The target is a bacterial GIY-YIG domain-containing protein.

Target sequence: MHYLYIIYSTRLDRYYIGACKDILQRLRRHNSQHRGFTGKADDWHLVYHEAITSKTAAMAREREIKSWKSRRMVENLIAGT

Starting antibody Fv: VH: EVQLVQSGAEVKKPGASVKVSCKASGYTFTDYSIHWVRQAPGQGLEWIGGIIFFIGRAIYRRKFQGRVTMTADTSTSTVYMELSSLRSEDTAVYYCARDDQDKLDYWGQGTLVTVSS VL: DVQVTQSPSSLSASVGDRVTITCRSSQSSNDELAQQLTSWYLHKPGKAPQLLIYELSVRASGVPDRFSGSGSGTDFTLTISSLQPEDFATYYCMQPENLRYTFGQGTKVEIK

Modelled complex:
Amino acid sequence: MHYLYIIYSTRLDRYYIGACKDILQRLRRHNSQHRGFTGKADDWHLVYHEAITSKTAAMAREREIKSWKSRRMVENLIAGT
Amino acid sequence: EVQLVQSGAEVKKPGASVKVSCKASGYTFTDYSIHWVRQAPGQGLEWIGGIIFFIGRAIYRRKFQGRVTMTADTSTSTVYMELSSLRSEDTAVYYCARDDQDKLDYWGQGTLVTVSS
Amino acid sequence: DVQVTQSPSSLSASVGDRVTITCRSSQSSNDELAQQLTSWYLHKPGKAPQLLIYELSVRASGVPDRFSGSGSGTDFTLTISSLQPEDFATYYCMQPENLRYTFGQGTKVEIK
Repeated sequence: MHYLYIIYSTRLDRYYIGACKDILQRLRRHNSQHRGFTGKADDWHLVYHEAITSKTAAMAREREIKSWKSRRMVENLIAGT
Repeated sequence: EVQLVQSGAEVKKPGASVKVSCKASGYTFTDYSIHWVRQAPGQGLEWIGGIIFFIGRAIYRRKFQGRVTMTADTSTSTVYMELSSLRSEDTAVYYCARDDQDKLDYWGQGTLVTVSS
Repeated sequence: DVQVTQSPSSLSASVGDRVTITCRSSQSSNDELAQQLTSWYLHKPGKAPQLLIYELSVRASGVPDRFSGSGSGTDFTLTISSLQPEDFATYYCMQPENLRYTFGQGTKVEIK
């Protein structure tokens, strides 16, 4: 099983969109001190996910959502509208 | 110390509306969502909806869509739940609870709403 | 919508008994993330519900070691290893679904 996921940091007031097989393991990595984009905060938490059976489809879904370049559209997705 | 203090009990007639308040203290109000859960006599806990500050809107259980409105006043750190077109089956204790990453860690004391003919 | 079913609906037990309560989610067995976010609550008449377990197996602050949670697939278990007088209550599991929550119907634990 693969996942599209969205995490949020209250401290940064920012979303991050990703795809992976193990969201909880990936979330621990995001919240650890590391070199990646999310290493600027340690308060990331999961706010949205989709279970997707194909790795290719999960990555395509991630790229689609990132392509919106719209915080409002991300928030509409999270709210289910 | 985190506290959620709710308004007092209400008695309403069928068809009326009720508005319950939940005042939060002891934490940064807008950092956490607030959810509403009820328990009717002889029934289990039922999630109604929640106000989600980081998206600036509320999310409702489909059963309540169109009858419930959740709002907040950040200046008083208070959340409100208004339920309209009341029926006798809406008689319940209504709770507000703070959401911390998909768990309801602090709860208000509950507000009894009685809907009687 | 996710549906969550608890078993049993009620049980009678004595102080010192081992009690097991099962919760089952209608979510696909392939969506393991939502299953790992299961939480458990204790509710006594006249009191607010109390968080016991979150993230499947993590005890909330102040919750005694006799409470434990586990799960596999769509099945989740709350175990009370040695029931105490204060544990007679109704227990609920809760499943998150993208900021929407579903409670099980509850399990009432009564004095035998």

All structures and effects on binding are computed predictions, not measurements.

## Round 1: H:Arg57 and H:Asp102

This round puts glutamine in place of H:Arg57 and isoleucine in place of H:Asp102. (H: and L: mark the sequentially numbered heavy and light chains; unprefixed residues are the target's.) The arginine hydrogen-bonds to Asn76 and rests against Ala79, while the aspartate grazes Leu46.

Following these changes, the complex shows severely impaired predicted binding. No reliable pose emerges, and neither change can be blamed alone.

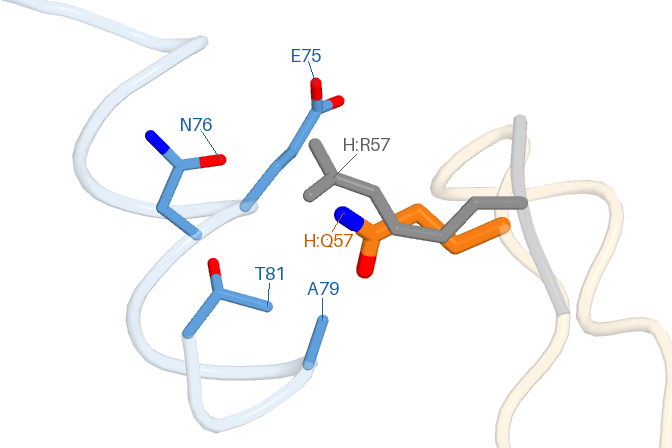
Glutamine (orange) in place of H:Arg57 (gray), overlaid on the parent pose near target Asn76 and Ala79 (blue). In every panel, a dashed line is a polar contact in that particular model; the description keeps to bonds found in a majority of the models.

## Round 2: H:Phe54 and L:Leu37

Glutamate goes in place of H:Phe54 and tryptophan in place of L:Leu37. The phenylalanine lies against Tyr8, Tyr15 and Val47, its backbone hydrogen-bonded to Tyr15. The leucine just reaches Leu46.

The modelled complex is far less stable, with no dependable pose. A charge on the aromatic patch or the tryptophan's bulk could be responsible.

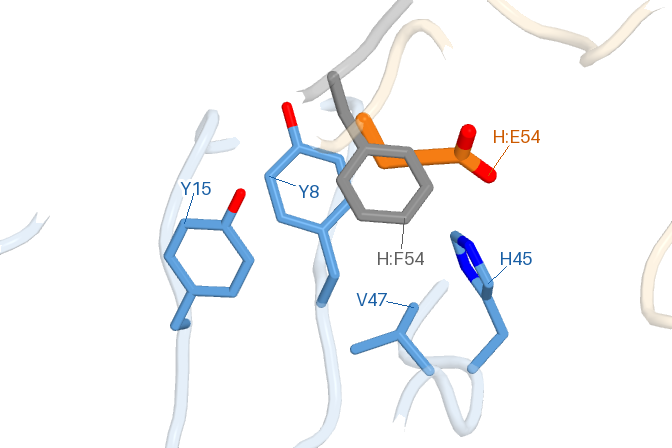
Glutamate in place of H:Phe54, overlaid on the parent pose beside Tyr8, Tyr15 and Val47.

## Round 3: L:Leu33

The change is lysine in place of L:Leu33, a CDR-L1 residue nestled among Ile23, Leu24, Leu46 and His49.

Predicted affinity after this change is sharply reduced, and the binder cannot be placed with confidence. This largely hydrophobic patch probably cannot compensate for burying a charge.

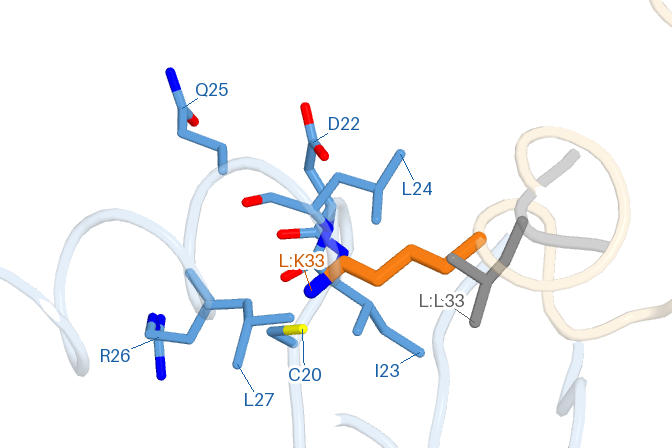
Lysine in place of L:Leu33, overlaid on the parent pose near Ile23 and Leu24.

## Round 4: L:Leu99

In CDR-L3, glutamate goes in place of L:Leu99, which brushes Val47 and Ile78.

With glutamate introduced, computed affinity falls steeply and the pose becomes uncertain. Light as the original contact is, a carboxylate seems poorly suited to these nonpolar neighbours.

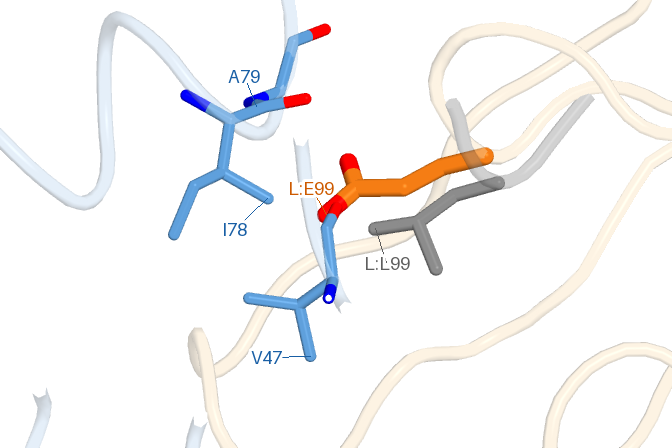
Glutamate in place of L:Leu99, overlaid on the parent pose beside Val47 and Ile78.

## Round 5: H:Ile55, L:Asp31 and L:Leu99

This round combines arginine in place of H:Ile55, asparagine in place of L:Asp31 and valine in place of L:Leu99. The isoleucine contacts Glu75, Ile78 and Ala79 on a target helix. The aspartate hydrogen-bonds to His49 and touches Ala51, and the leucine skims Val47 and Ile78.

Predicted affinity turns out lower. H:Arg55 forms a salt bridge with Asp13 but approaches the like-charged Arg71, L:Asn31 has no steady contact, and L:Val99 meets Val47. H:Phe54 loses Tyr15 and Val47. These costs apparently outweigh the gains, including a salt bridge from H:Arg57 to Glu75.

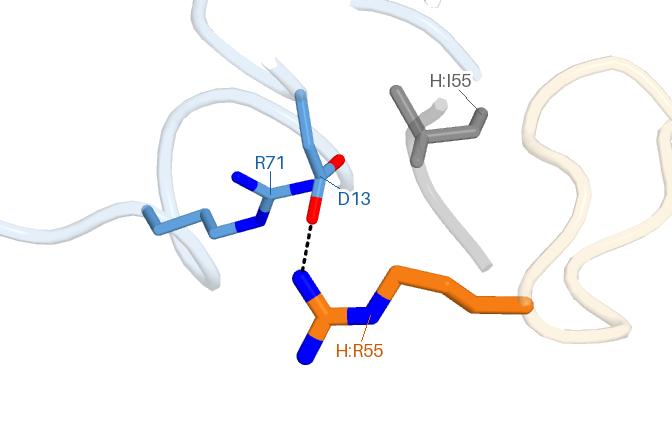
Arginine in place of H:Ile55 near Asp13 and Arg71, with the parent overlaid on the new pose.

## Round 6: H:Arg57 and L:Leu99

Serine goes in place of H:Arg57, the partner of Asn76 and Ala79, and arginine in place of L:Leu99, beside Val47 and Ile78.

The complex shows impaired predicted binding. H:Ser57 only grazes Ala79, and H:Arg57's hydrogen bond is gone. L:Arg99 makes glancing contact with His45, Leu46 and Val47. Either the lost bond or the new charge may explain the decline.

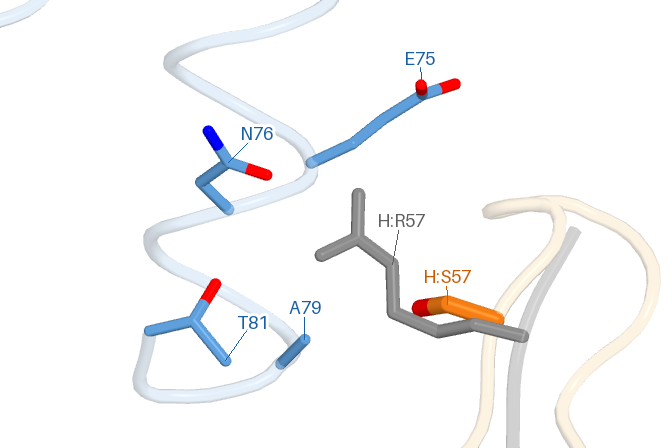
Serine in place of H:Arg57, with Glu75, Asn76 and Ala79.

## Round 7: H:Ile55, H:Ile59 and L:Asn30

The changes are lysine in place of H:Ile55, methionine in place of H:Ile59 and isoleucine in place of L:Asn30. Both original isoleucines lean on the helix carrying Ala79. The asparagine touches Met1 and makes a backbone hydrogen bond to Tyr3.

The complex is predicted to be less stable. H:Met59 contacts Ile78 and Ala79, but H:Lys55 sits near Arg71, L:Ile30 makes only faint contacts, and H:Phe54 loses its bond to Tyr15. As in round 5, repulsion from Arg71 is plausible but not isolated.

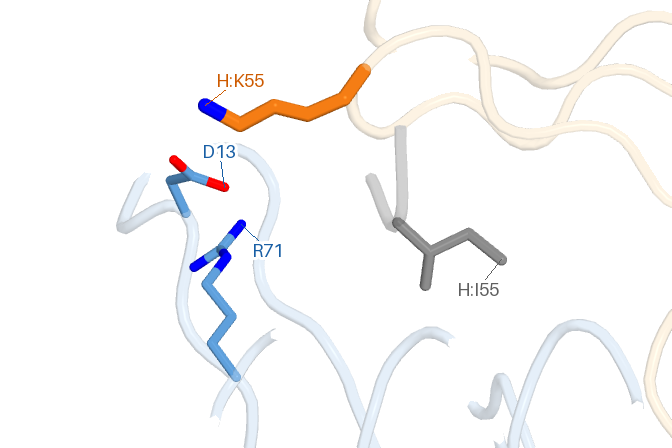
Lysine in place of H:Ile55 near Asp13 and Arg71, with the parent overlaid on the new pose.

## Round 8: L:Glu32

Proline goes in place of L:Glu32, whose backbone hydrogen-bonds to Tyr3.

Expected affinity after this change is improved, and the proline joins the parent sequence. It scarcely reaches Tyr3, and L:Asn30 also loses its backbone bond there, so the contacts do not explain the gain. Proline may stiffen CDR-L1 in a useful shape.

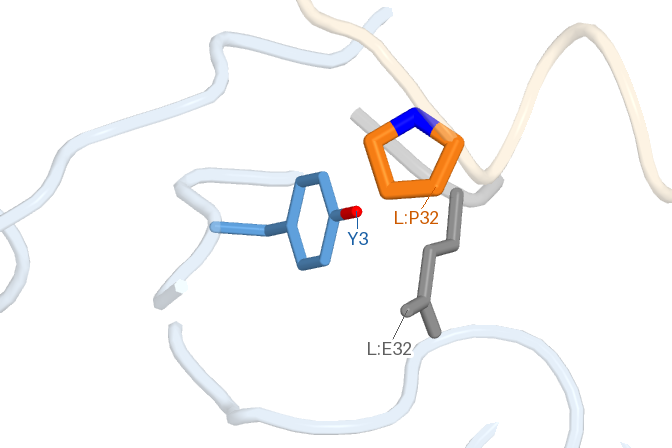
Proline in place of L:Glu32, beside Tyr3.

## Round 9: H:Phe54, H:Ile59 and L:Leu99

This round puts isoleucine in place of H:Phe54, phenylalanine in place of H:Ile59 and isoleucine in place of L:Leu99. In the parent sequence, the first covers Tyr8, Tyr15 and Val47, the second Ala79 and the third Ile78.

With these introduced, modelled affinity falls sharply. H:Phe59 and L:Ile99 keep their predecessors' partners, but H:Ile54 retains only Tyr8. Losing the ring there is the likeliest cause, although the changes are not separated.

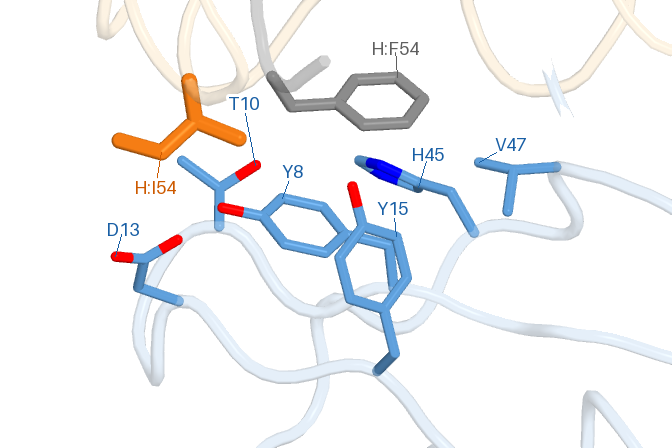
Isoleucine in place of H:Phe54, with Tyr8, Tyr15 and Val47.

## Round 10: H:Ile55 and H:Asp102

Leucine goes in place of H:Ile55, now against Glu75 and Ala79, and glutamine in place of H:Asp102, which grazes Leu46.

Predicted affinity turns out higher, and both changes enter the parent sequence. H:Leu55 adds Ile78 to the helix contacts, H:Gln102 still only grazes Leu46, and H:Phe54 loses its backbone bond to Tyr15. Leucine may fit the helix better, though removing the aspartate's charge could also help.

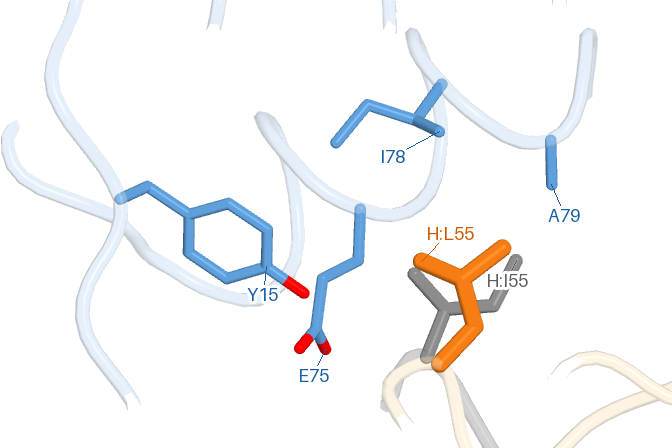
Leucine in place of H:Ile55, with Glu75, Ile78 and Ala79.

## Round 11: H:Gln101

In CDR-H3, asparagine goes in place of H:Gln101, which rests on His45.

The complex shows essentially unchanged predicted binding, and the parent sequence keeps glutamine. The shorter amide still reaches His45, suggesting some freedom in length.

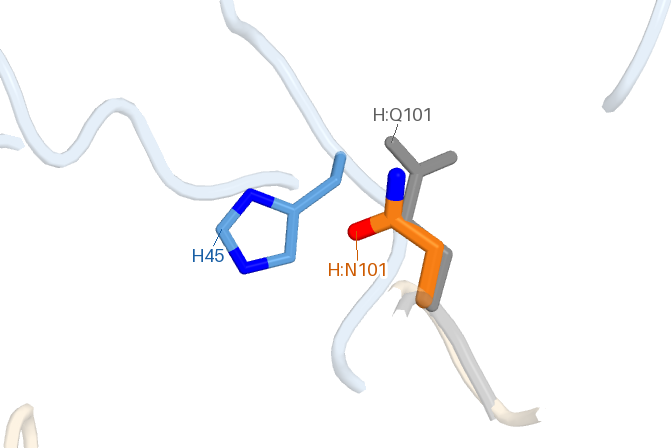
Asparagine in place of H:Gln101, beside His45.

## Round 12: H:Ser33, L:Leu33 and L:Gln36

The changes are proline in place of H:Ser33, phenylalanine in place of L:Leu33 and histidine in place of L:Gln36. The serine has no steady target contact, and the glutamine touches Leu24. The leucine now contacts Tyr3, Ile23, Leu24 and His49, with a backbone bond to Tyr3.

The modelled complex is more stable, and all three pass into the parent sequence. L:Phe33 keeps those contacts and adds Leu46, L:His36 stays on Leu24, and H:Pro33 has no lasting partner. H:Phe54 regains its bond to Tyr15. The larger ring plausibly fills the hydrophobic patch better, but its contribution is not isolated.

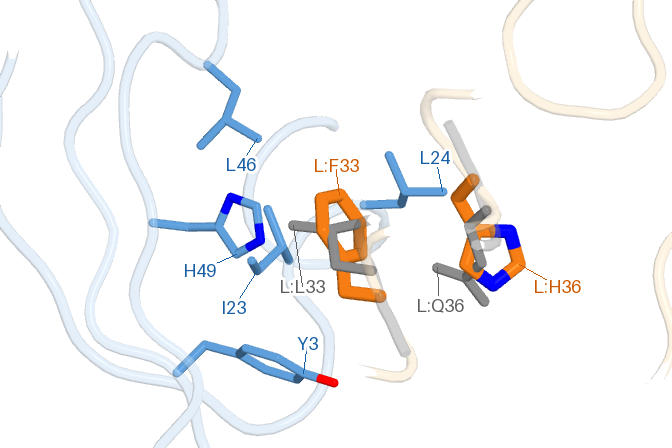
Phenylalanine in place of L:Leu33 and histidine in place of L:Gln36, with Tyr3, Ile23, Leu24, Leu46 and His49.

## Round 13: L:Asn98

Valine goes in place of L:Asn98, which lies against Tyr48 and hydrogen-bonds to both the backbone and side chain of His49.

Computed affinity after this change is greatly reduced. Valine touches Val47 and Tyr48 but cannot make either bond, probably the main cost. L:Pro32 also loses Met1, and L:Phe33 its bond to Tyr3.

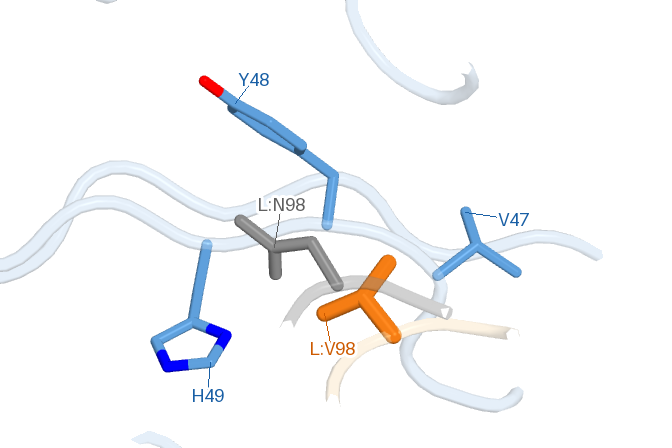
Valine in place of L:Asn98, with Val47, Tyr48 and His49.

## Round 14: L:Glu97

Leucine goes in place of L:Glu97, which has no persistent target contact.

With leucine introduced, predicted affinity falls. It brushes His49, while CDR-L1 loses its packing against Ala51 and Met1 and its backbone bond to Tyr3. The glutamate may support that loop indirectly.

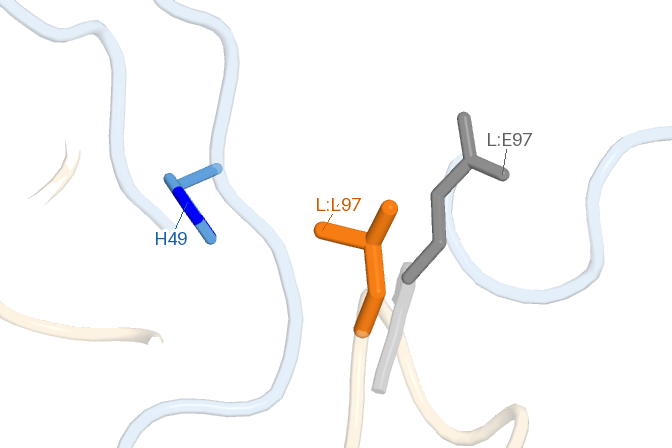
Leucine in place of L:Glu97, near His49.

## Round 15: L:Val58 and L:Glu97

Asparagine in place of L:Val58 accompanies leucine in place of L:Glu97. Neither original residue steadily touches the target.

Expected affinity turns out lower than for the parent sequence. L:Asn58 finds no partner, and L:Leu97 again brushes His49. Despite some new packing elsewhere, the same CDR-L1 losses recur, pointing to the leucine.

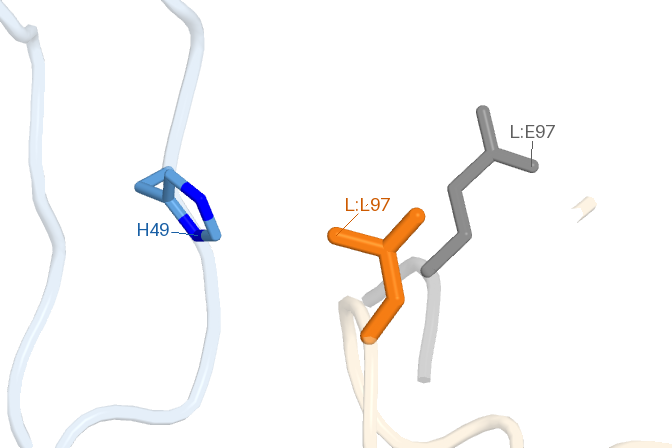
Leucine in place of L:Glu97 in the paired variant, near His49.

## Round 16: H:Phe54

Histidine goes in place of H:Phe54, which covers Tyr8, Tyr15 and Val47 and bonds to Tyr15 through its backbone.

The complex shows about the same predicted binding, so phenylalanine stays. Histidine preserves these contacts and adds a hydrogen bond to Tyr15. Alongside rounds 2 and 9, this suggests that a flat ring is what matters.

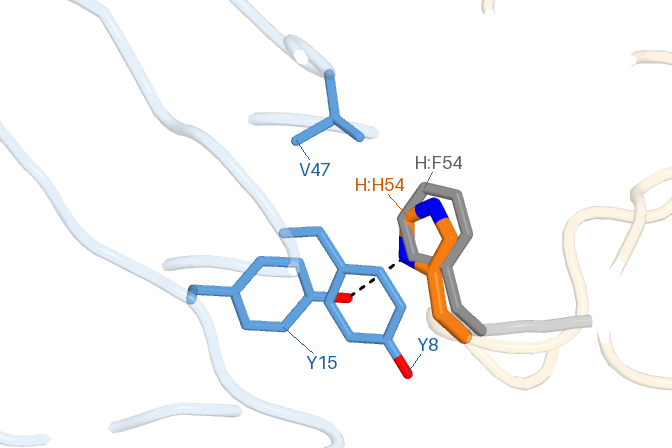
Histidine in place of H:Phe54, with Tyr8, Tyr15 and Val47.

## The final design and what the target favors

The best design comes from round 12 and is predicted to bind far better than the start. It carries H:Pro33, H:Leu55, H:Gln102, L:Pro32, L:Phe33 and L:His36.

Final sequence: VH: EVQLVQSGAEVKKPGASVKVSCKASGYTFTDYPIHWVRQAPGQGLEWIGGIIFFLGRAIYRRKFQGRVTMTADTSTSTVYMELSSLRSEDTAVYYCARDDQQKLDYWGQGTLVTVSS VL: DVQVTQSPSSLSASVGDRVTITCRSSQSSNDPFAQHLTSWYLHKPGKAPQLLIYELSVRASGVPDRFSGSGSGTDFTLTISSLQPEDFATYYCMQPENLRYTFGQGTKVEIK

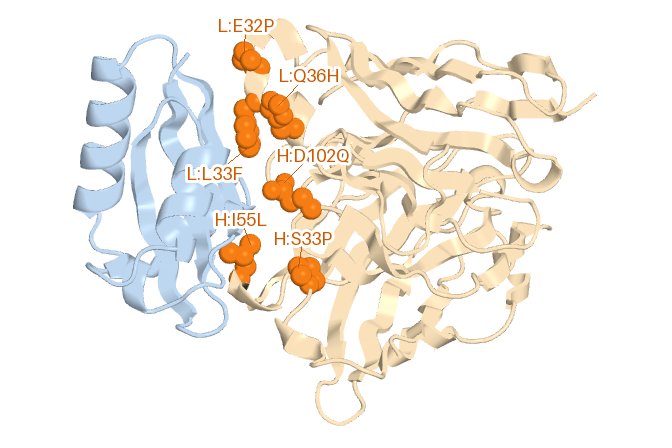
The final complex, with the target pale blue, the binder pale orange and the changed side chains as orange spheres.

The predictions favor hydrophobic packing around a polar anchor. That means a ring at H:54 for Tyr8, Tyr15 and Val47, an aliphatic residue such as leucine at H:55 for the Ile78 helix, and a large hydrophobe at L:33 for Ile23, Leu24 and Leu46. The anchor is L:Asn98, hydrogen-bonded to His49. Proline at L:32 and glutamate at L:97 are also favored, perhaps for loop shape. H:Arg57 appears worth keeping for Asn76, though it is only tested in combination, while H:101 accepts either amide.

The predictions argue against lysine at L:33, glutamate at L:99 and nonpolar replacements at L:97 or L:98. On the less certain evidence of combined changes, they also disfavor losing the ring at H:54 and placing a positive charge at H:55, within reach of Arg71.